Side-chain substitutions in a minibinder designed against VirG

The target is the regulatory protein VirG from Pseudomonadota: MSQTPHIFIVDDEAPAREMVGDYLKMHGFGVTLCDGGKSLRKEIETSVPDLVVLDLNMPEEDGLSIIRDLKSKINVPVIMLTATASPIDRVVGLELGADDYVAKPCELRELMARIRSVLRRAGPAKAAAPEPAAAKAEKEQLVRFGTKWLDLEAQALRDDEGNEHPLTASEFGLLKVFAANPKRVLSRERLLELANARDAEAFDRAVDLRIMRIRRKIEFDPTKPSVIRTIRGGGYLFSPTGDKA

The starting design is a minibinder of 75 residues: SKYNGRPMTFEDLLEELKQLKKEAKEKSTALLKEYMDSGKVGEKEAYDEYMDKKEALDNANMYKAYDLMDEYFNQ

Predicted complex (target, then binder):
């Protein structure tokens, strides 16, 4: 008997809630529809979902409050739906423990892919994929990342004066993936795969927040990134010296 | 701390974020209006310049939100 993943959809707008629910049911998910925080809390008393999809912009209760409350009570993955592309809500929701986000109007194929990605993280680590890293990383001890150099041996950044700037394990893991794949567009899913969830507790649940932290350390201007650029629809692109033109 | 020596509550955080979102929306609207009033709507360079400024604004607001969250969790 195979287990069907069960998803709770929390959204106060019935058309949006039903559209997402119908799509997920069509693709092999069990679905429970909730119209807000009260209905979510009631449903959780009788069943625990495998994942919650949560609209942040609801009139009776702020979705950020729901994330905080939910994460304090049960260990369930949360994907946020933002009513508009809201960079503030993305950062805050991820910092409160949300696992990922999708902007509204909801691209349903993207949402399903993110649901599957979040659910997959509990599985065993995949076998290493050494070919991109092996060809490049073995020949270079220092890799240029904008204003810094990645020291692969020390697992830290160095400025041009040689001073060491520390990295978390998750930050180093992501920089190592970029160092092995310069000038290639890497999707969020590919970045997560190459960085391997084996270090999951140190690994940020959303690659976007990790990129934000890295950019602050390596970019000439973190608000106008040129070293690790976002490619709309494609992911991220690493250019070791940045594009100053 | 700006809260008269007491820790920031989650409700305080939400209010700070509400104000930040209001300011972000005002700046985003003003930026769009500048582009719309430029007389160059539809030109690739003008659109690319607008999109670059929009991205920089969004990034700046994300860092402000991150710093506020860092203050909340590390007090």
């Amino acid at each position: 008997m195979s287990q069907t993943p069960h998803i709770f959809i929390v959204d106060d707008e019935a058309p949006a809630r039903e559209m997402v629910g119908d799509y997920l049911k069509m693709h092999g998910f069990g679905v429970t529809l909730c119209d807000g925080g009260k209905s979510l809390r009631k449903e959780i008393e009788t069943s625990v979902p495998d994942l919650v999809v949560l609209d942040l912009n609801m009139p009776e209760e702020d979705g950020l409050s729901i994330i905080r409350d939910l994460k304090s009570k049960i260990n369930v993955p949360v994907i946020m739906l933002t009513a508009t592309a809201s960079p503030i809500d993305r950062v805050v929701g991820l910092e409160l423990g949300a696992d990922d986000y999708v902007a509204k109007p909801c691209e349903l194929r993207e949402l399903m892919a993110r649901i599957r990605s979040v659910l997959r993280r509990a599985g065993p680590a995949k076998a290493a994929a050494p070919e991109p890293a092996a060809a490049k990383a073995e020949k270079e001890q220092l890799v240029r990342f904008g204003t810094k150099w990645l020291d692969l041996e020390a697992q830290a950044l160095r400025d041009d004066e040689g001073n060491e700037h520390p990295l978390t394990a998750s930050e180093f893991g992501l920089l190592k993936v970029f160092a092995a794949n310069p000038k290639r567009v890497l999707s969020r899913e590919r970045l997560l795969e190459l960085a391997n969830a084996r270090d999951a507790e140190a690994f940020d649940r959303a690659v976007d927040l990790r990129i934000m932290r890295i950019r602050r350390k390596i970019e000439f201007d973190p608000t106008k990134p040129s070293v690790i650029r976002t490619i709309r629809g494609g992911g991220y692109l690493f250019s070791p010296t940045g594009d100053k033109a | 701390s700006k809260y008269n020596g007491r820790p920031m509550t989650f409700e305080d955080l939400l209010e700070e974020l509400k104000q930040l979102k209001k300011e972000a929306k005002e700046k985003s609207t003003a930026l769009l209006k500048e582009y719309m009033d430029s007389g160059k709507v539809g030109e690739k360079e003008a659109y690319d310049e607008y999109m670059d400024k929009k991205e920089a604004l969004d990034n700046a607001n994300m860092y402000k939100a991150y710093d506020l969250m860092d203050e909340y969790f590390n007090q």

All structures and effects described here are predicted, and none rests on a binding measurement.

The site on VirG centres on a hydrophobic patch formed by Leu64, Pro87, Ile88, Val91, Val92 and Leu96, with the charged Asp62, Arg68, Asp89 and Glu95 nearby. It extends to a target helix carrying Met212, Arg213 and Arg216, and to the loop from Pro222 to Lys224. The starting binder presents two helices to this surface, the first through positions 10 to 21 and the second through positions 56 to 69. All mutations are in the binder, and each variant is made from the running best, which is initially the starting design.

1. Leucine 17, which lies in the first helix against target Val92, is mutated to valine. The variant is predicted to show much stronger binding than the starting design and becomes the running best. Val17 still touches Val92. Elsewhere, binder Asp70 gains a salt bridge to target Arg216, while contacts with target Thr223 and Lys224 are lost. The shorter side chain may let the helix settle more comfortably, although the contacts alone do not explain so large a gain.

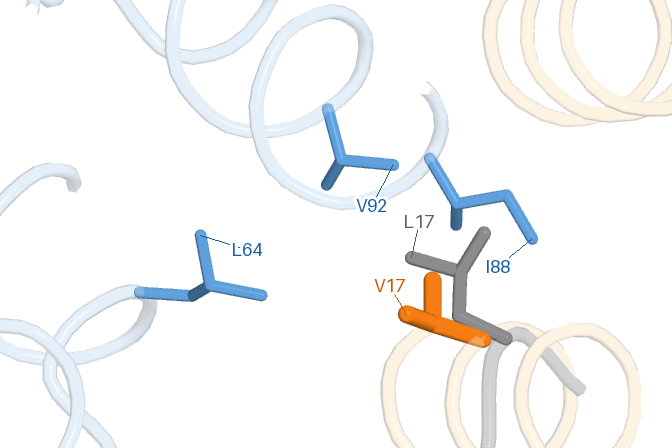
Leucine 17 to valine, with the old side chain in gray, the new one in orange, and target Leu64, Ile88 and Val92 in blue. Each close-up shows one of several predicted models, with close polar atoms joined by dashes; only those that persist from model to model count as bonds in the text.

2. Phenylalanine 10, a first-helix residue resting on target Ser65, Arg68 and Leu96, is mutated to aspartate. Following this mutation, predicted binding is reduced, and phenylalanine stays. Asp10 forms a salt bridge with Arg68 but loses the other two partners, and binder Leu14 moves from target Leu64 to Ser65. A charge pair is probably poor compensation for the surface that the ring covers.

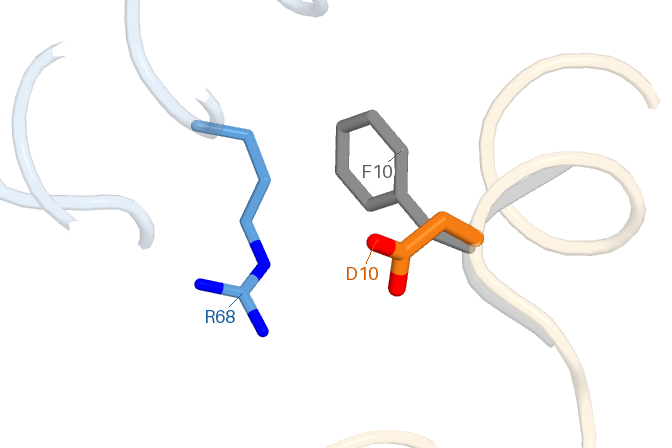
Phenylalanine 10 to aspartate, beside target Arg68.

3. Tyrosine 63, in the second helix, is mutated to histidine. It touches target Met212, Arg216 and Pro222 in the starting design but has no consistent partner in the running best. Under this mutation, the computed affinity hardly moves, and tyrosine is retained. His63 lies against Arg216 and Pro222, which suggests that either aromatic ring can be accommodated.

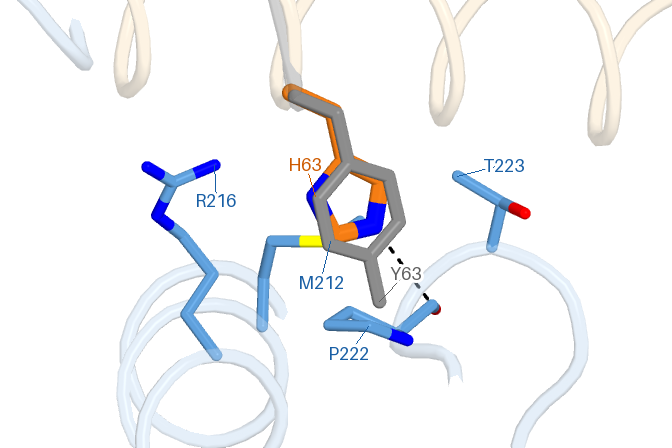
Tyrosine 63 to histidine, with target Met212, Arg216, Pro222 and Thr223.

4. Two second-helix mutations are combined, alanine 65 to glutamate and aspartate 70 to leucine. The alanine sits on target Ile88 and Val91, and the aspartate pairs with target Arg216. The variant's modelled affinity appears far lower than that of the running best, and neither mutation is kept. The binder cannot be placed reliably, so its new contacts are unknown. Forcing a carboxylate against hydrophobic residues is a plausible cause, but its effect cannot be separated from the removal of the salt bridge.

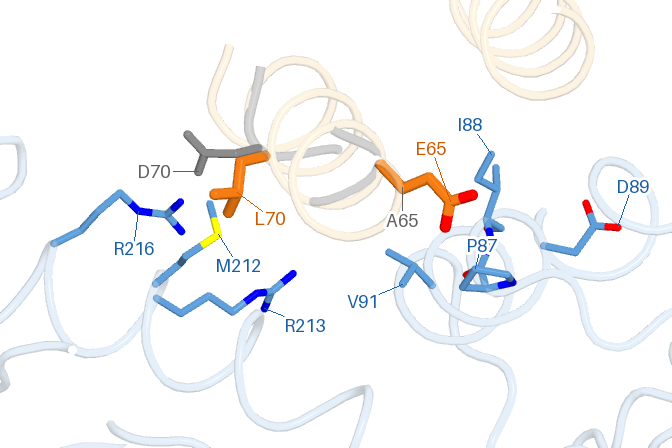
Alanine 65 to glutamate and aspartate 70 to leucine, superimposed on the running best's pose near target Ile88, Val91 and Arg216.

5. Leucine 14 is mutated to tyrosine in the first helix, and asparagine 61 to valine in the second. The original residues touch target Leu64 and Ile88, respectively. The expected effect is that binding gets weaker, so the pair is set aside. Val61 keeps the Ile88 contact, whereas Tyr14 meets target Asp62 instead of Leu64. Binder Glu55 gains a salt bridge to target Arg232, and binder Asp70 loses its bridge to target Arg216. Giving up the hydrophobic leucine pairing may be costly, though either mutation could be responsible.

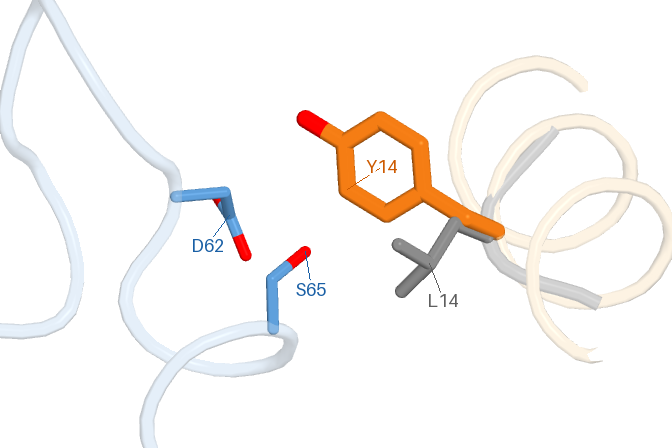
Leucine 14 to tyrosine, with target Asp62 and Ser65.

6. Valine 17, in contact with target Val92, is mutated to tyrosine. For this variant, predicted affinity falls steeply relative to the running best, and valine remains. Tyr17 reaches target Leu64, Ile88, Asp89 and Val92 and forms a hydrogen bond with Asp89. More contacts need not mean a better fit: valine outperforms both leucine and tyrosine, suggesting that bulk here disturbs the seating of the binder.

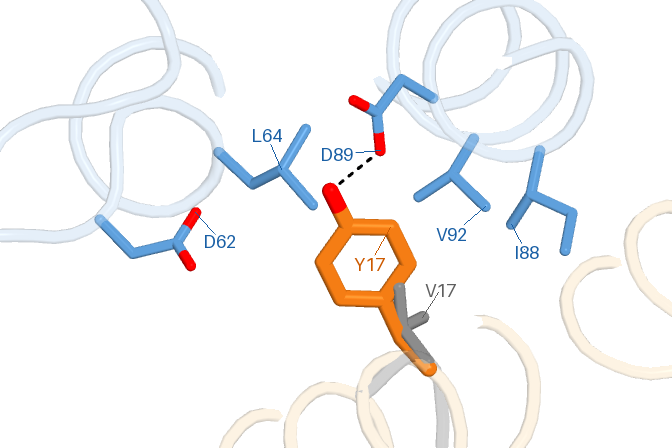
Valine 17 to tyrosine, among target Leu64, Ile88, Asp89 and Val92.

7. Phenylalanine 10 to arginine is combined with lysine 21 to threonine, both in the first helix. The ring covers target Ser65, Arg68 and Leu96, while the lysine lies along target Ile88 and pairs with Asp89. The variant is expected to bind much more weakly than the running best and is discarded. No dependable arrangement of the complex emerges. Repulsion between binder Arg10 and target Arg68, loss of the ring and loss of the salt bridge could all contribute.

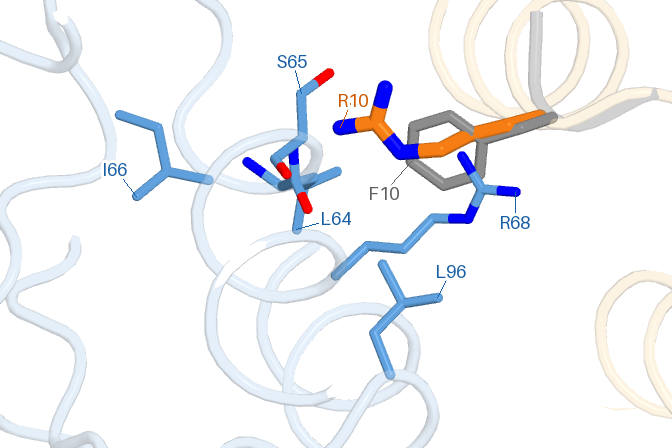
Phenylalanine 10 to arginine, superimposed on the running best's pose near target Ser65, Arg68 and Leu96.

8. Phenylalanine 10 is mutated to valine, and valine 17 back to leucine. The former touches target Ser65, Arg68 and Leu96, and the latter target Val92. Following these mutations, computed binding is greatly reduced, and the running best stands. The binder's position is too uncertain for contacts to be read. Leucine 17 is already disfavored by the first comparison, so the cost of valine 10 alone remains unresolved.

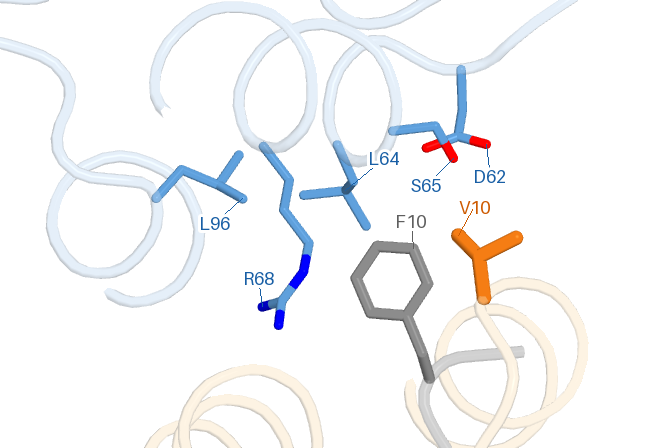
Phenylalanine 10 to valine, with target Leu64, Ser65, Arg68 and Leu96.

9. Methionine 62, which extends from the second helix onto target Pro87 and Val91, is mutated to aspartate. Under this mutation, the modelled affinity moves sharply downward, and methionine is kept. The new aspartate forms salt bridges with target Arg90 and Arg205 and still touches Val91, but leaves Pro87. As at binder position 10, charge pairs apparently cannot replace a large hydrophobic side chain.

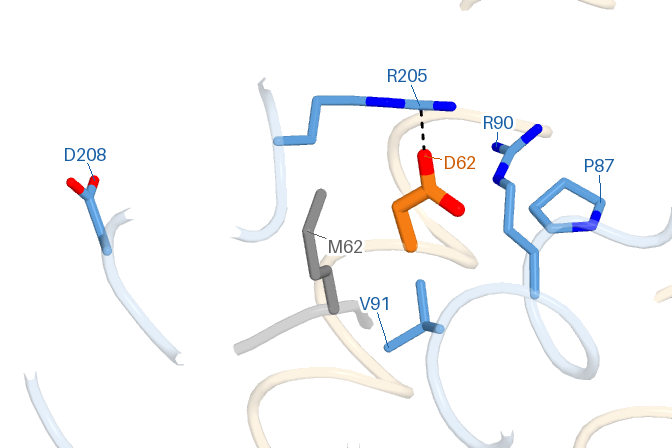
Methionine 62 to aspartate, with target Pro87, Arg90, Val91 and Arg205.

10. Lysine 21, which touches target Ile88 and forms a salt bridge with Asp89, is mutated to arginine. The variant's predicted affinity is higher, and it becomes the running best. Arg21 bridges both Asp62 and Asp89 of the target, although its Ile88 contact lapses, as does the pairing of binder Asp70 with target Arg216. The broad guanidinium group may help by engaging two polar partners at once.

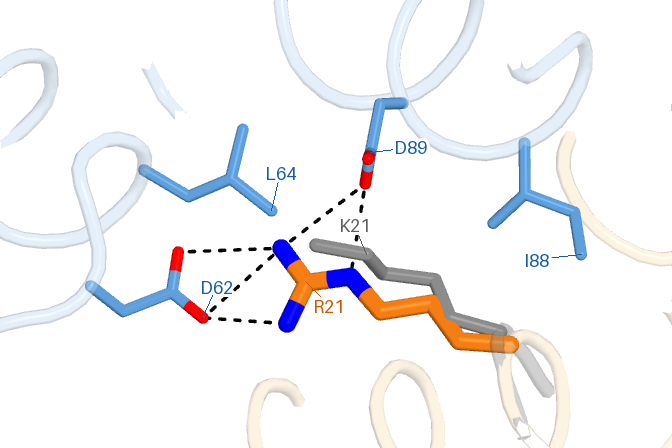
Lysine 21 to arginine, with target Asp62, Leu64, Ile88 and Asp89.

11. Asparagine 61 to aspartate is combined with tyrosine 66 to methionine. These second-helix residues rest on target Ile88 and Arg213, respectively. The expected effect is that binding gets stronger, and both mutations are carried forward. Asp61 touches target Pro87, while Met66 lies against target Leu209, Met212 and Arg213. Binder Arg21 now meets target Ile88, and binder Asp70 pairs with target Arg213, though close to the similarly charged Glu95. Flexible methionine may fit this helix better than a rigid ring, but the gain belongs to the two mutations jointly.

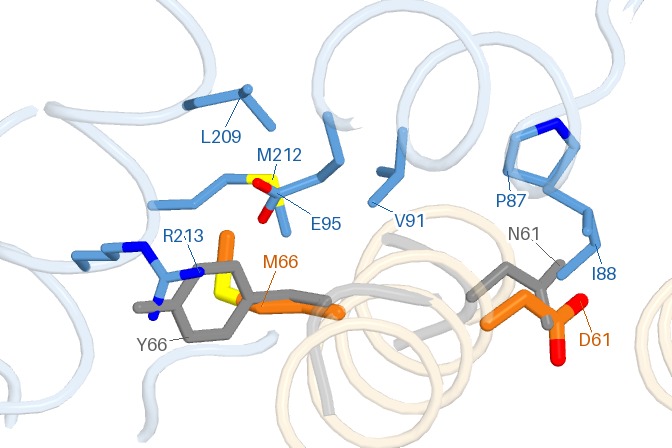
Tyrosine 66 to methionine and asparagine 61 to aspartate, with target Pro87, Ile88, Leu209, Met212 and Arg213.

12. Arginine 21, which bridges target Asp62 and Asp89 and touches Ile88, is mutated to asparagine. For this variant, computed affinity stays about level with the running best, and arginine remains. Asn21 keeps the Ile88 contact and forms hydrogen bonds with target Ser86 and Asp89. Polar bonding to Asp89 and a second partner thus seems to matter more than positive charge itself.

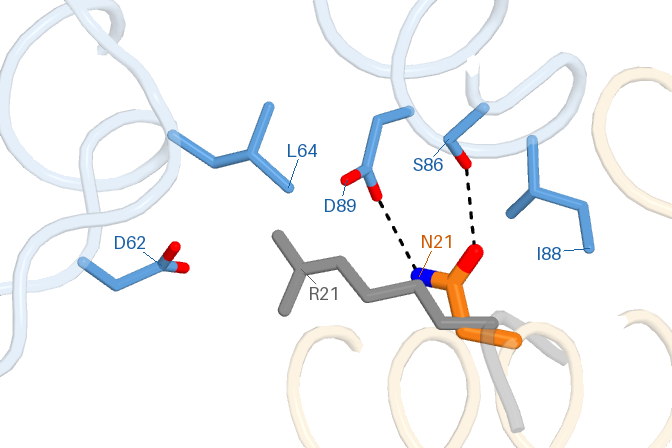
Arginine 21 to asparagine, with target Asp62, Ser86, Ile88 and Asp89.

13. Methionine 62 is mutated to lysine, and tyrosine 63 to glutamate. In the running best, the methionine covers target Pro87, Val91 and Met212, while the tyrosine lies on target Met212, Arg216 and Pro222 and forms a hydrogen bond with the Met212 backbone. The variant is predicted to show much weaker binding and is not kept. The binder shifts, with Lys62 touching target Pro87, Val91 and Phe203, and Glu63 pairing with target Arg205. Both positions leave Met212, probably because charged groups suit this surface poorly, though their separate contributions are unknown.

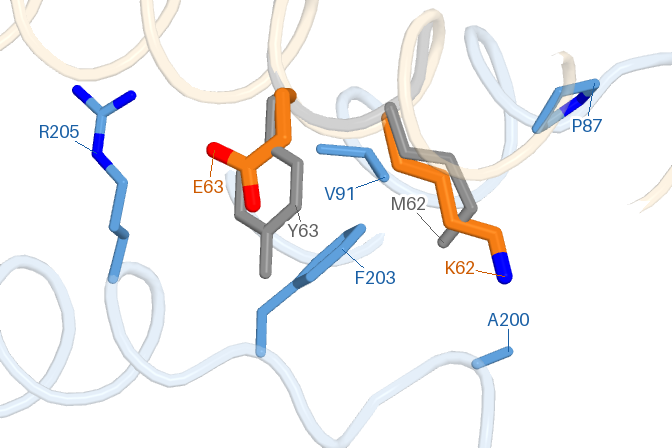
Methionine 62 to lysine and tyrosine 63 to glutamate, with target Pro87, Val91, Phe203 and Arg205.

14. Methionine 66, set against target Leu209, Met212 and Arg213, is mutated to glutamine. Following this mutation, modelled binding is essentially unaltered, and methionine stays. Gln66 retains Met212 and Arg213 but not Leu209. A flexible side chain of similar length appears sufficient, even with a polar tip.

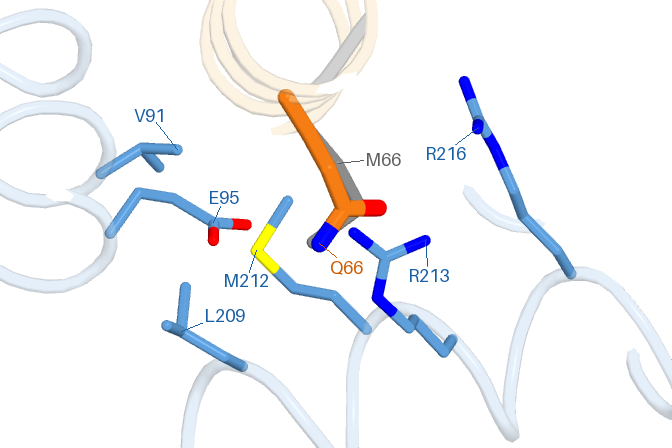
Methionine 66 to glutamine, with target Leu209, Met212 and Arg213.

15. Aspartate 52, a second-helix residue without a persistent target partner, is mutated to glutamine. Under this mutation, predicted affinity does not move appreciably, and the running best is unchanged. Gln52 likewise finds no lasting contact, which presumably explains why the lost charge matters little.

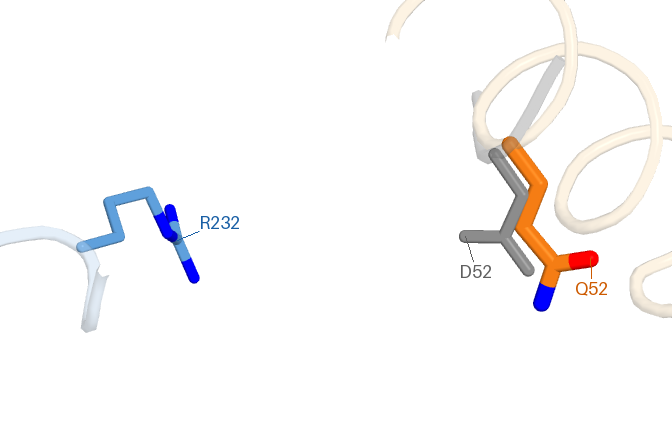
Aspartate 52 to glutamine, with target Arg232.

16. Methionine 51, in the second helix, only grazes target Arg232 and is mutated to isoleucine. The expected effect is that binding gets neither notably stronger nor weaker, and the mutation is not adopted. Ile51 makes the same marginal contact, consistent with a position at the edge of the interface.

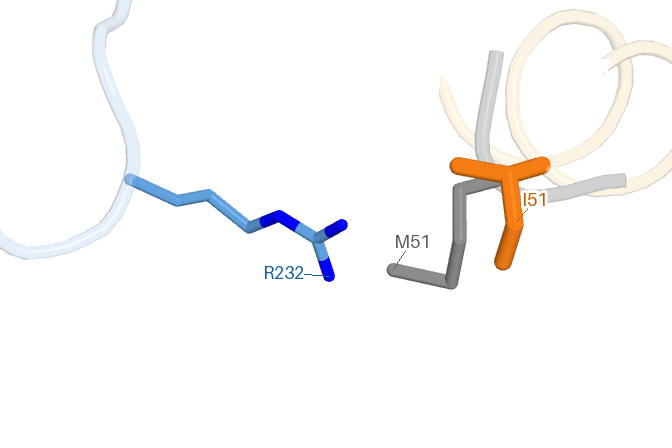
Methionine 51 to isoleucine, with target Arg232.

The best design overall carries leucine 17 to valine, lysine 21 to arginine, asparagine 61 to aspartate and tyrosine 66 to methionine. It is predicted to bind far better than the starting design, and its interface is modelled with confidence. Its sequence is: SKYNGRPMTFEDLLEEVKQLRKEAKEKSTALLKEYMDSGKVGEKEAYDEYMDKKEALDNADMYKAMDLMDEYFNQ

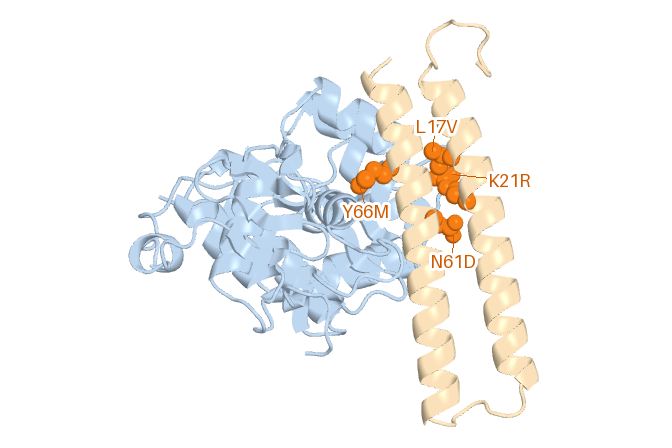
The whole final complex, with VirG in pale blue, the binder in pale orange and the side chains that differ from the start as orange spheres.

The predictions favor a binder that covers the hydrophobic patch of VirG with side chains of suitable size and places polar groups around it. On the first helix, this means phenylalanine at position 10 against target Arg68 and Leu96, a compact valine at 17 against target Val92, and probably leucine at 14 against target Leu64. Position 21 is best served by a residue that bonds to target Asp89 and a second polar partner, as arginine and asparagine both do.

On the second helix, the predictions favor methionine at 62 over target Pro87, Val91 and Met212, and tyrosine or histidine at 63 beside target Arg216 and Pro222. They also favor aspartate at 61 together with a flexible methionine or glutamine at 66. Position 65 probably needs to stay small and nonpolar, although it is tested only alongside position 70, while positions 51 and 52 appear to contribute little. The changes to avoid are added bulk at position 17 and charged replacements for the hydrophobic residues at 10 and 62, even where these create new salt bridges.